# Side-chain swaps in a nanobody against UPF0201 protein GKC02_04435

The target is the archaeal UPF0201 protein GKC02_04435.

Target sequence: MPQVTVRVSCFPTEDPEKVKQAILNIFPGSAFEKGETGYFAKTTSLERFKEVLRDLRILDTARTRLLKGREGNRTAFALNKQVAYVGKVSFVEERLALGSIDVVIDDVELGAVIDDIAPKTVDGEIP

Starting nanobody, numbered sequentially along the chain: EVQLVESGGGLVQPGGSLRLSCAASGFTLSNYIMAWFRQAPGKEREFVAESESPTEIWYGASVVGRFTMSRDDSKNTVYLQMNSLRAEDTAVYYCAALAKESLTPRFEYWGQGTLVTVSS

The two are predicted to dock like this:
Amino acid sequence: MPQVTVRVSCFPTEDPEKVKQAILNIFPGSAFEKGETGYFAKTTSLERFKEVLRDLRILDTARTRLLKGREGNRTAFALNKQVAYVGKVSFVEERLALGSIDVVIDDVELGAVIDDIAPKTVDGEIP
Amino acid sequence: EVQLVESGGGLVQPGGSLRLSCAASGFTLSNYIMAWFRQAPGKEREFVAESESPTEIWYGASVVGRFTMSRDDSKNTVYLQMNSLRAEDTAVYYCAALAKESLTPRFEYWGQGTLVTVSS
């Protein structure tokens, strides 16, 4: 099973429940713990994340990001907090003032996990 | 110039313990995400543990509950306490570092590794 760890900062100007909801919109069933500047969440489910990527038709972008962050059986990437709050996914390429949702996925068969999340596409379609 | 030097590897019997150290130079630990990875012969590199801060640490599923990562900022050193060692923990263990401000999600700096052998 893939292990998904999610970290998110929660600044004093942000509503903690909205910050947590942003994570739950993409990784439902996540169990939260309080961190130093925000929250940690853990889950083993990638089903909603995969659905959102397909609905938005961004599998090529997602695959590029998952491979870019890969080191062995671990990959890491970041998502926009405000976009996640409305139930969508946008990958972050630079540091944002209010931080990001930082995601780490590790699995002994990570290559297969990446292929399941974001298979290669042809003309925007899964062949 | 950033350098990471692991030490503490060796031969240990199953059920034994070892403590690995990673001495860092050329940077301040608080500005970096620090991690331990390991690689057994013929296998891909495996995530072991990662620390963003002294209290924000998480572990790979194969080692959770058995390994503890920590850091000592006064010595610019990170540690990996490995307990209840098993034969499948045999690997070269690597320390890695990634600047928190980095735009790349992959670890930038790596040590040379220290060998841990778990055998009867």

All structures and outcomes here come from computation, with none measured by experiment.

## Trial 1

Binder E56 hydrogen-bonds to the target's E36 backbone and touches its F40, while binder F107 rests against target R74. What follows from E to T at position 56 (CDR2) with F to E at position 107 (CDR3)?

The pair ranks far worse, so the starting design remains the running best. No reliable pose emerges, leaving the responsible swap unclear.

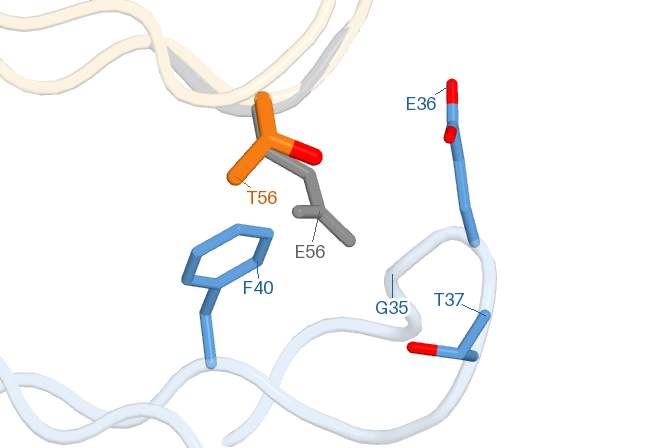
E to T at position 56, overlaid on the earlier pose near target E36 and F40, with the old side chain gray, the new orange and target residues blue. In every panel, a dashed line is a polar contact in that particular model; the text goes by what most predictions agree on, which may be fewer bonds.

## Trial 2

In CDR3, binder P105 lies against target K68, G69 and A76. How does P to K at position 105 fare?

It is predicted to strengthen binding and joins the running best. The lysine keeps the A76 contact and forms a salt bridge with target D102, a charge pairing proline cannot offer and the likely source of the gain.

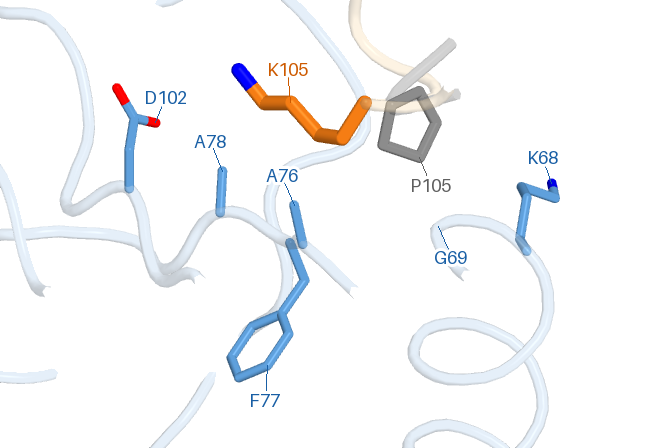
P to K at position 105, with target K68, G69, A76 and D102.

## Trial 3

Binder W58 in CDR2 covers target T5 and R7, and binder K105 pairs with target D102. What about W to R at position 58 with K to M at position 105?

The calculation disfavors them. R58 hydrogen-bonds to target T5. M105 touches target A76, F77 and D102 but cannot form the salt bridge, a plausible cost, though either swap could be responsible.

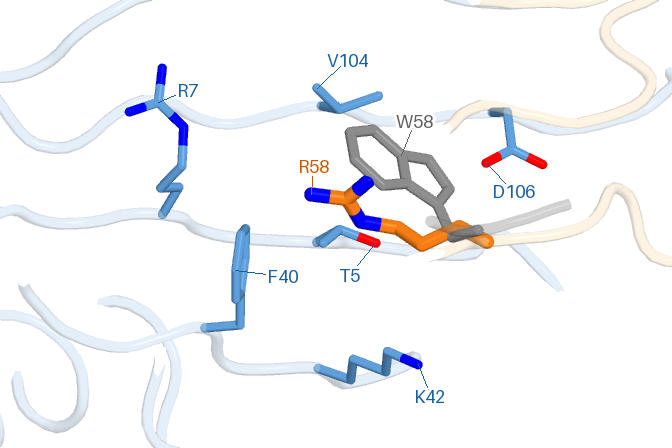
W to R at position 58, with target T5, R7 and F40.

## Trial 4

Binder T55 in CDR2 has no lasting target contact. Does T to R at position 55 matter?

The ranking hardly moves, and the swap is dropped. The arginine finds no steady partner either, which probably explains the tie.

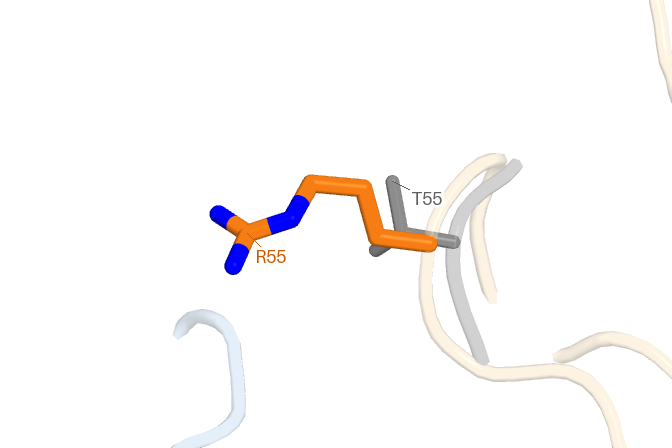
T to R at position 55, with no target residue near enough to draw.

## Trial 5

Binder S53 in CDR2 grazes target E36, and binder K105 still pairs with target D102. What comes of S to D at position 53 with K to L at position 105?

This variant underperforms in silico. D53 puts a negative charge beside the acidic E36, while L105 trades the salt bridge for packing against target F77, A78 and R95. Either could hurt.

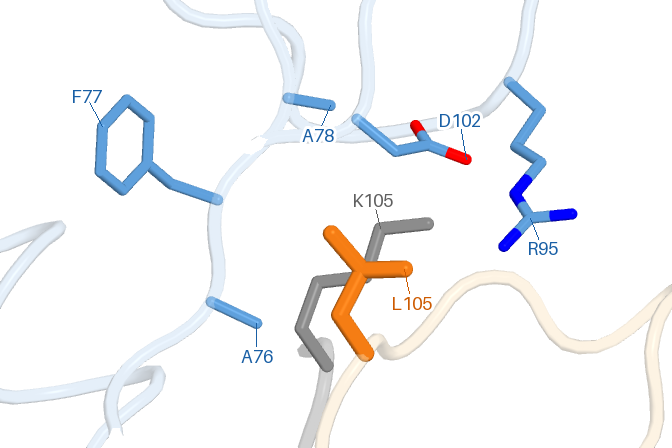
K to L at position 105, with target A76, F77, A78, R95 and D102.

## Trial 6

Binder T55 lacks a partner, and binder W58 lies over target T5 and R7. How do T to R at position 55 and W to I at position 58 compare with the running best?

They rank better, and both are carried forward. R55 only brushes target G35 and E36, while I58 nestles against target T5 and V104. Since R55 alone changed little, the compact, nonpolar isoleucine probably supplies the gain by fitting this strand surface.

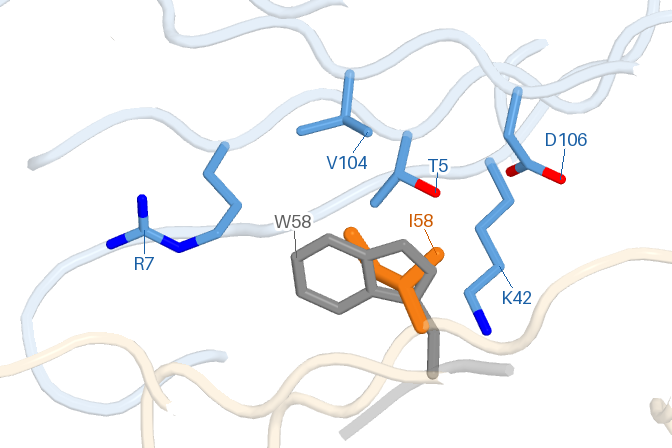
W to I at position 58, with target T5, R7 and V104.

## Trial 7

In CDR3, binder E101 forms a salt bridge with target R95, and binder K105 with target D102. What happens with E to S at position 101 and K to R at position 105?

Predicted binding is about the same, and neither is kept. S101 scarcely reaches R95, while R105 preserves the D102 bridge and adds contact with target F77. The E101 bridge may be dispensable, or the effects may cancel.

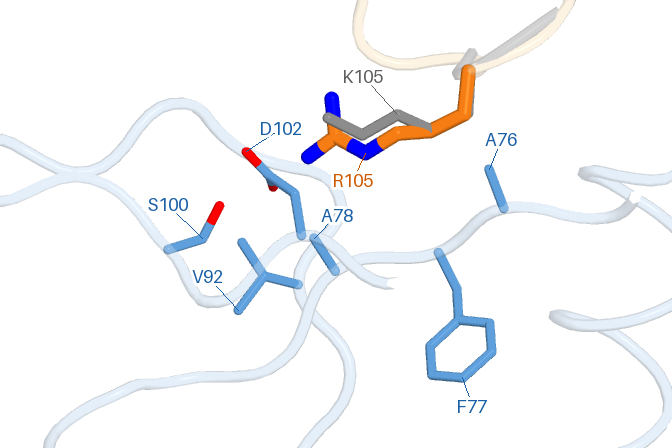
K to R at position 105, with target A76, F77 and D102.

## Trial 8

Binder E52 pairs with target R7, and binder F107 leans on target R74. Binder Y59 grazes target D106, as binder T104 does target K68 and G69. What results from E to R at position 52, Y to L at position 59, T to V at position 104 and F to W at position 107?

The set is strongly disfavored by the calculation. R52 confronts R7 with a like charge, W107 shifts to target E71, and binder R106 loses its bonds to target R70 and E71. Repulsion and a disturbed CDR3 are both plausible causes.

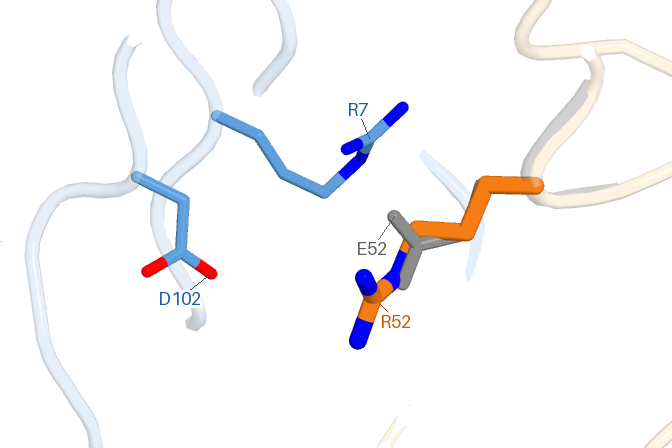
E to R at position 52, with target R7 and D102.

## Trial 9

Binder S53 now rests against target E36. What does S to D at position 53 do alone?

It ranks about level and is set aside. D53 sits near the like-charged E36, and binder E56 loses its hydrogen bond to that residue's backbone, apparently at little cost. This points toward L105 as the liability in trial 5, although the surrounding design differs.

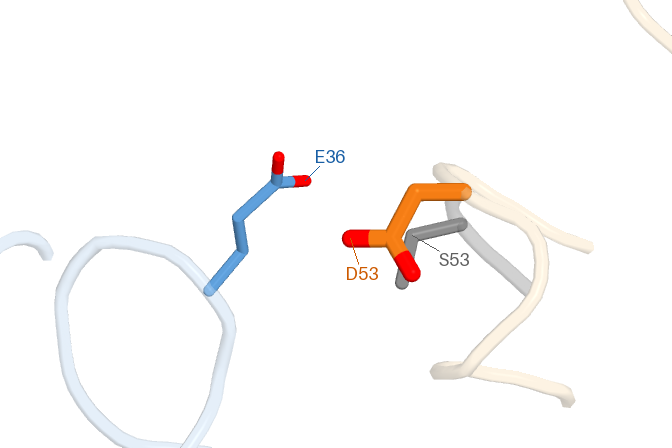
S to D at position 53, beside target E36.

## Trial 10

In CDR2, binder P54 makes no steady contact, while binder E56 pairs with target R7 and bonds to the target's E36 backbone. How do P to G at position 54 and E to N at position 56 fare?

Together they are predicted to improve binding and enter the running best. N56 makes a backbone hydrogen bond with target R7, bonds to target E33 and touches target F40, although binder E52 loses its R7 bridge. A flexible glycine and a neutral amide may help the loop settle beside acidic target residues.

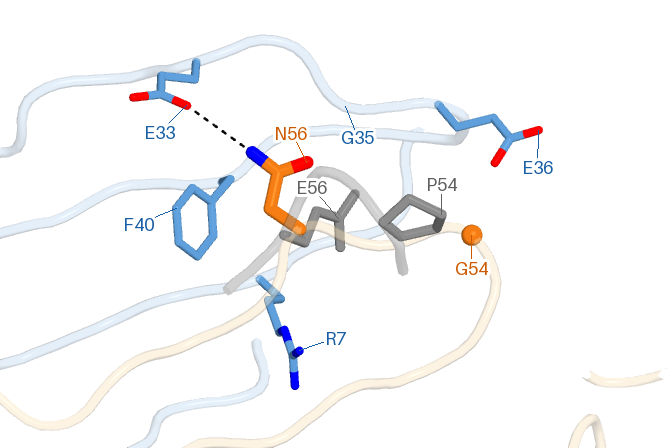
P to G at position 54 and E to N at position 56, with target R7, E33, E36 and F40.

## Trial 11

Binder I58 contacts target T5, R7, F40 and V104, and binder F107 meets target R74. What about I to E at position 58 with F to H at position 107?

The variant ranks much worse and yields no trustworthy pose. Both swaps put polar groups where nonpolar side chains packed, which may undermine the fit.

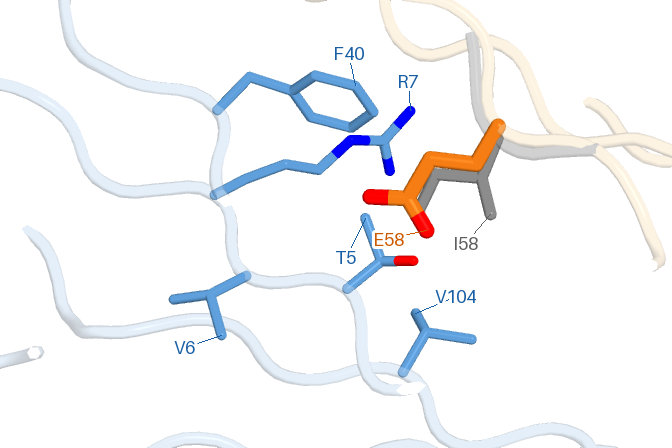
I to E at position 58, overlaid on the earlier pose near target T5, R7, F40 and V104.

## Trial 12

Binder R55 now bonds with target S9 and D102, and binder N56 with target R7 and E33. Binder T104 touches target K68, and binder R106 bonds with target R70 and E71. What follows from R to S at position 55, N to Y at position 56, T to S at position 104 and R to G at position 106?

These swaps are predicted to weaken binding. Y56 lies against target T5 and F40, while the serines and glycine only skim the target. The lost hydrogen bonds and salt bridges probably account for the decline, though no swap is isolated.

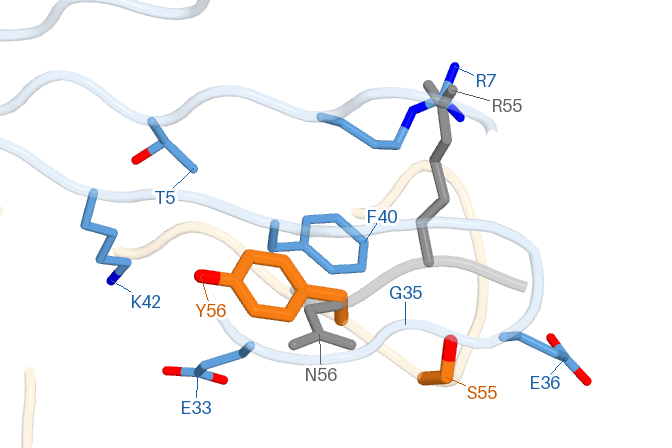
R to S at position 55 and N to Y at position 56, with target T5, R7, E33, E36 and F40.

## Trial 13

Binder T104 sits against target K68. Does T to S at position 104 matter by itself?

The calculation shows no real preference, so threonine stays. Serine makes only glancing contact with target K68 and G69, suggesting that the methyl group adds little and that trial 12's loss arose elsewhere.

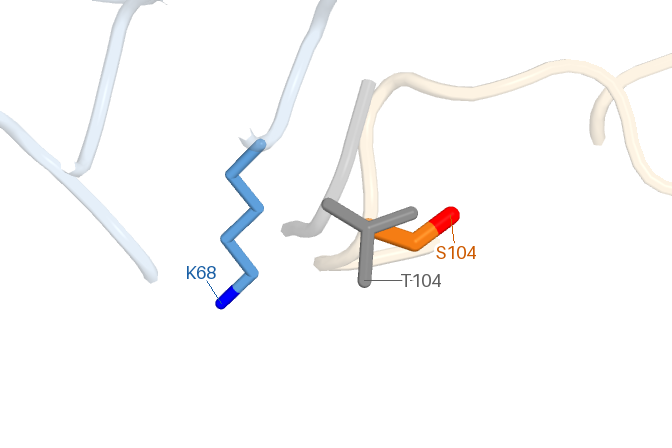
T to S at position 104, beside target K68.

## Trial 14

In CDR3, binder L98 and A99 lack steady contacts, binder E101 pairs with target R95, and binder T104 touches target K68. What comes of L to R at position 98, A to S at position 99, E to Y at position 101 and T to S at position 104?

The combination outperforms the running best in silico and replaces it. Y101 lies against R95, and binder E50 gains a backbone hydrogen bond with target R7. An aromatic ring can suit arginine's flat charged group, but R98 nears the like-charged target R74 and neither serine holds a contact. The contacts leave the gain only partly explained.

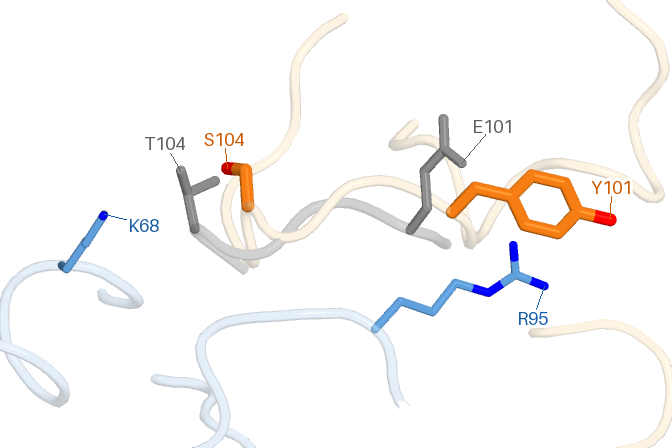
E to Y at position 101 and T to S at position 104, with target R95 and K68.

## Trial 15

Binder E50 in CDR2 forms salt bridges with target R7 and R74, and binder F107 also presses against R74. How do E to D at position 50 and F to R at position 107 perform?

They are predicted to impair binding severely, and no dependable pose is found. The shorter aspartate may fall short of its partners, and R107 may repel R74.

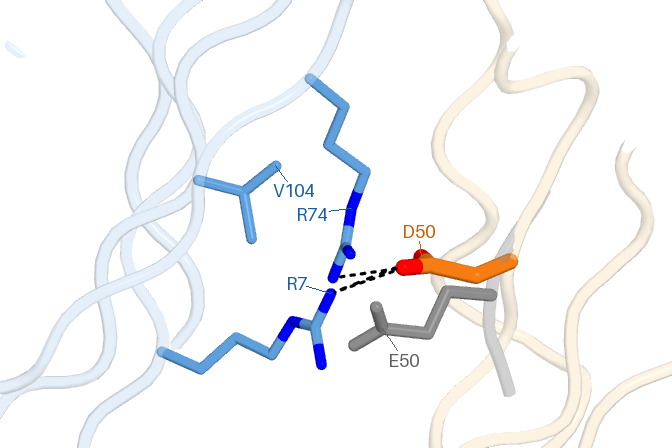
E to D at position 50, with target R7, R74 and V104.

## Trial 16

Binder R106 lies along target K68 and G69, bonds to the target's R70 backbone and pairs with its E71. What does R to D at position 106 do?

This single swap ranks far worse. The binder adopts a different pose, with D106 making no steady contact. A short acid cannot replace arginine's reach or its attraction to E71, so an anchor is probably lost.

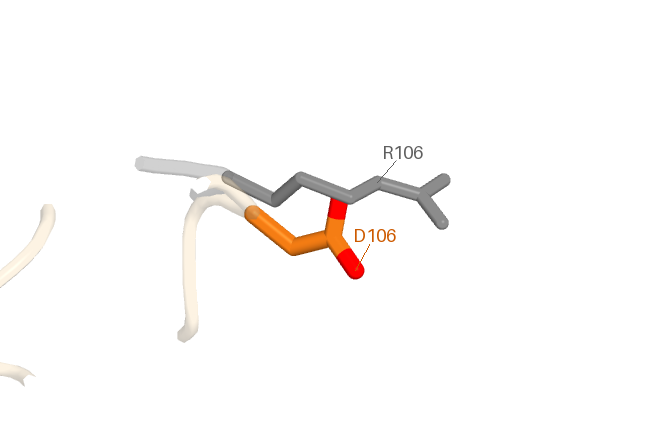
R to D at position 106, with the old binder overlaid on the new pose and no target residue near enough to draw.

## Trial 17

Binder G54 brushes target E36 and T37, and binder L103 in CDR3 rests on target E93 and E94. What happens with G to P at position 54 and L to R at position 103?

The calculation heavily disfavors the pair. R103 touches only E93 and forms no salt bridge, while binder R55 loses contact with target R7 and S9. Proline may restrict CDR2, or leucine's packing may be missed.

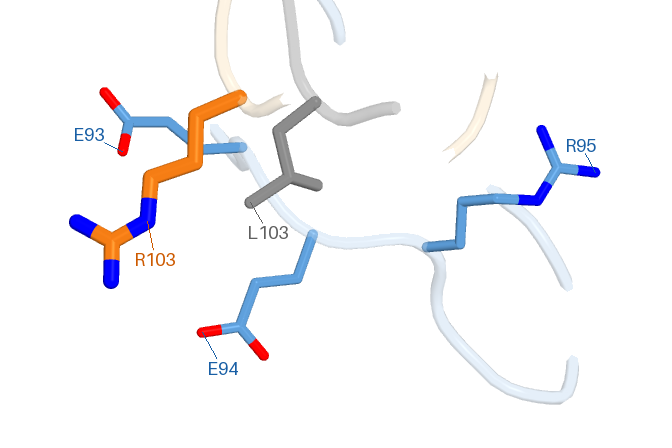
L to R at position 103, with target E93, E94 and R95.

## What the target wants from a binder

The best design overall comes from trial 14 and ranks far better than the start, with a confidently predicted interface.

Final sequence: EVQLVESGGGLVQPGGSLRLSCAASGFTLSNYIMAWFRQAPGKEREFVAESESGRNIIYGASVVGRFTMSRDDSKNTVYLQMNSLRAEDTAVYYCAARSKYSLSKRFEYWGQGTLVTVSS

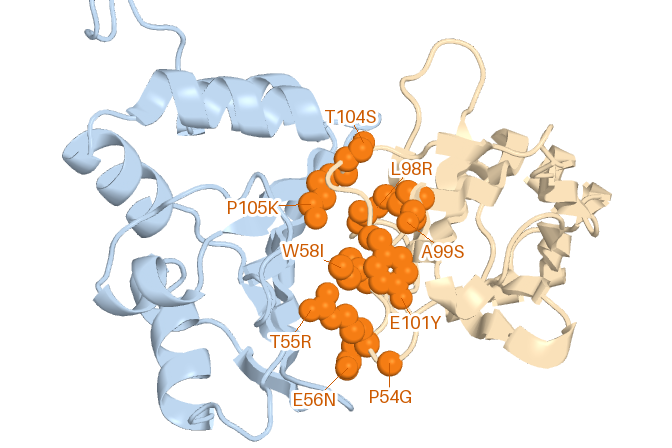
The final complex, with the target pale blue, the binder pale orange and side chains that differ from the start as orange spheres.

In the binder's CDR2, the predictions favor a long acid at 50 between target R7 and R74, and a compact hydrophobe at 58 against target T5 and V104. They also favor G54 and N56 together, a setting in which binder R55 reaches target S9 and D102.

In CDR3, they favor arginine at 106 for target R70 and E71, and a positive side chain at 105, although the final K105 no longer bridges to target D102. Binder F107 against target R74 is worth keeping, since every variant replacing it ranks far worse, though always alongside other swaps. Binder L103 and Y101 cover target E93 to R95, while position 104 accepts serine or threonine. The untested framework residues F37, E44 to F47 and W110 meet the target stretch from R70 to R74.

The clearest thing to avoid is an acid at binder position 106. With less certainty, the predictions also discourage arginine at 52 or 103, charge at 58, a shorter acid at 50 and an uncharged residue at 105.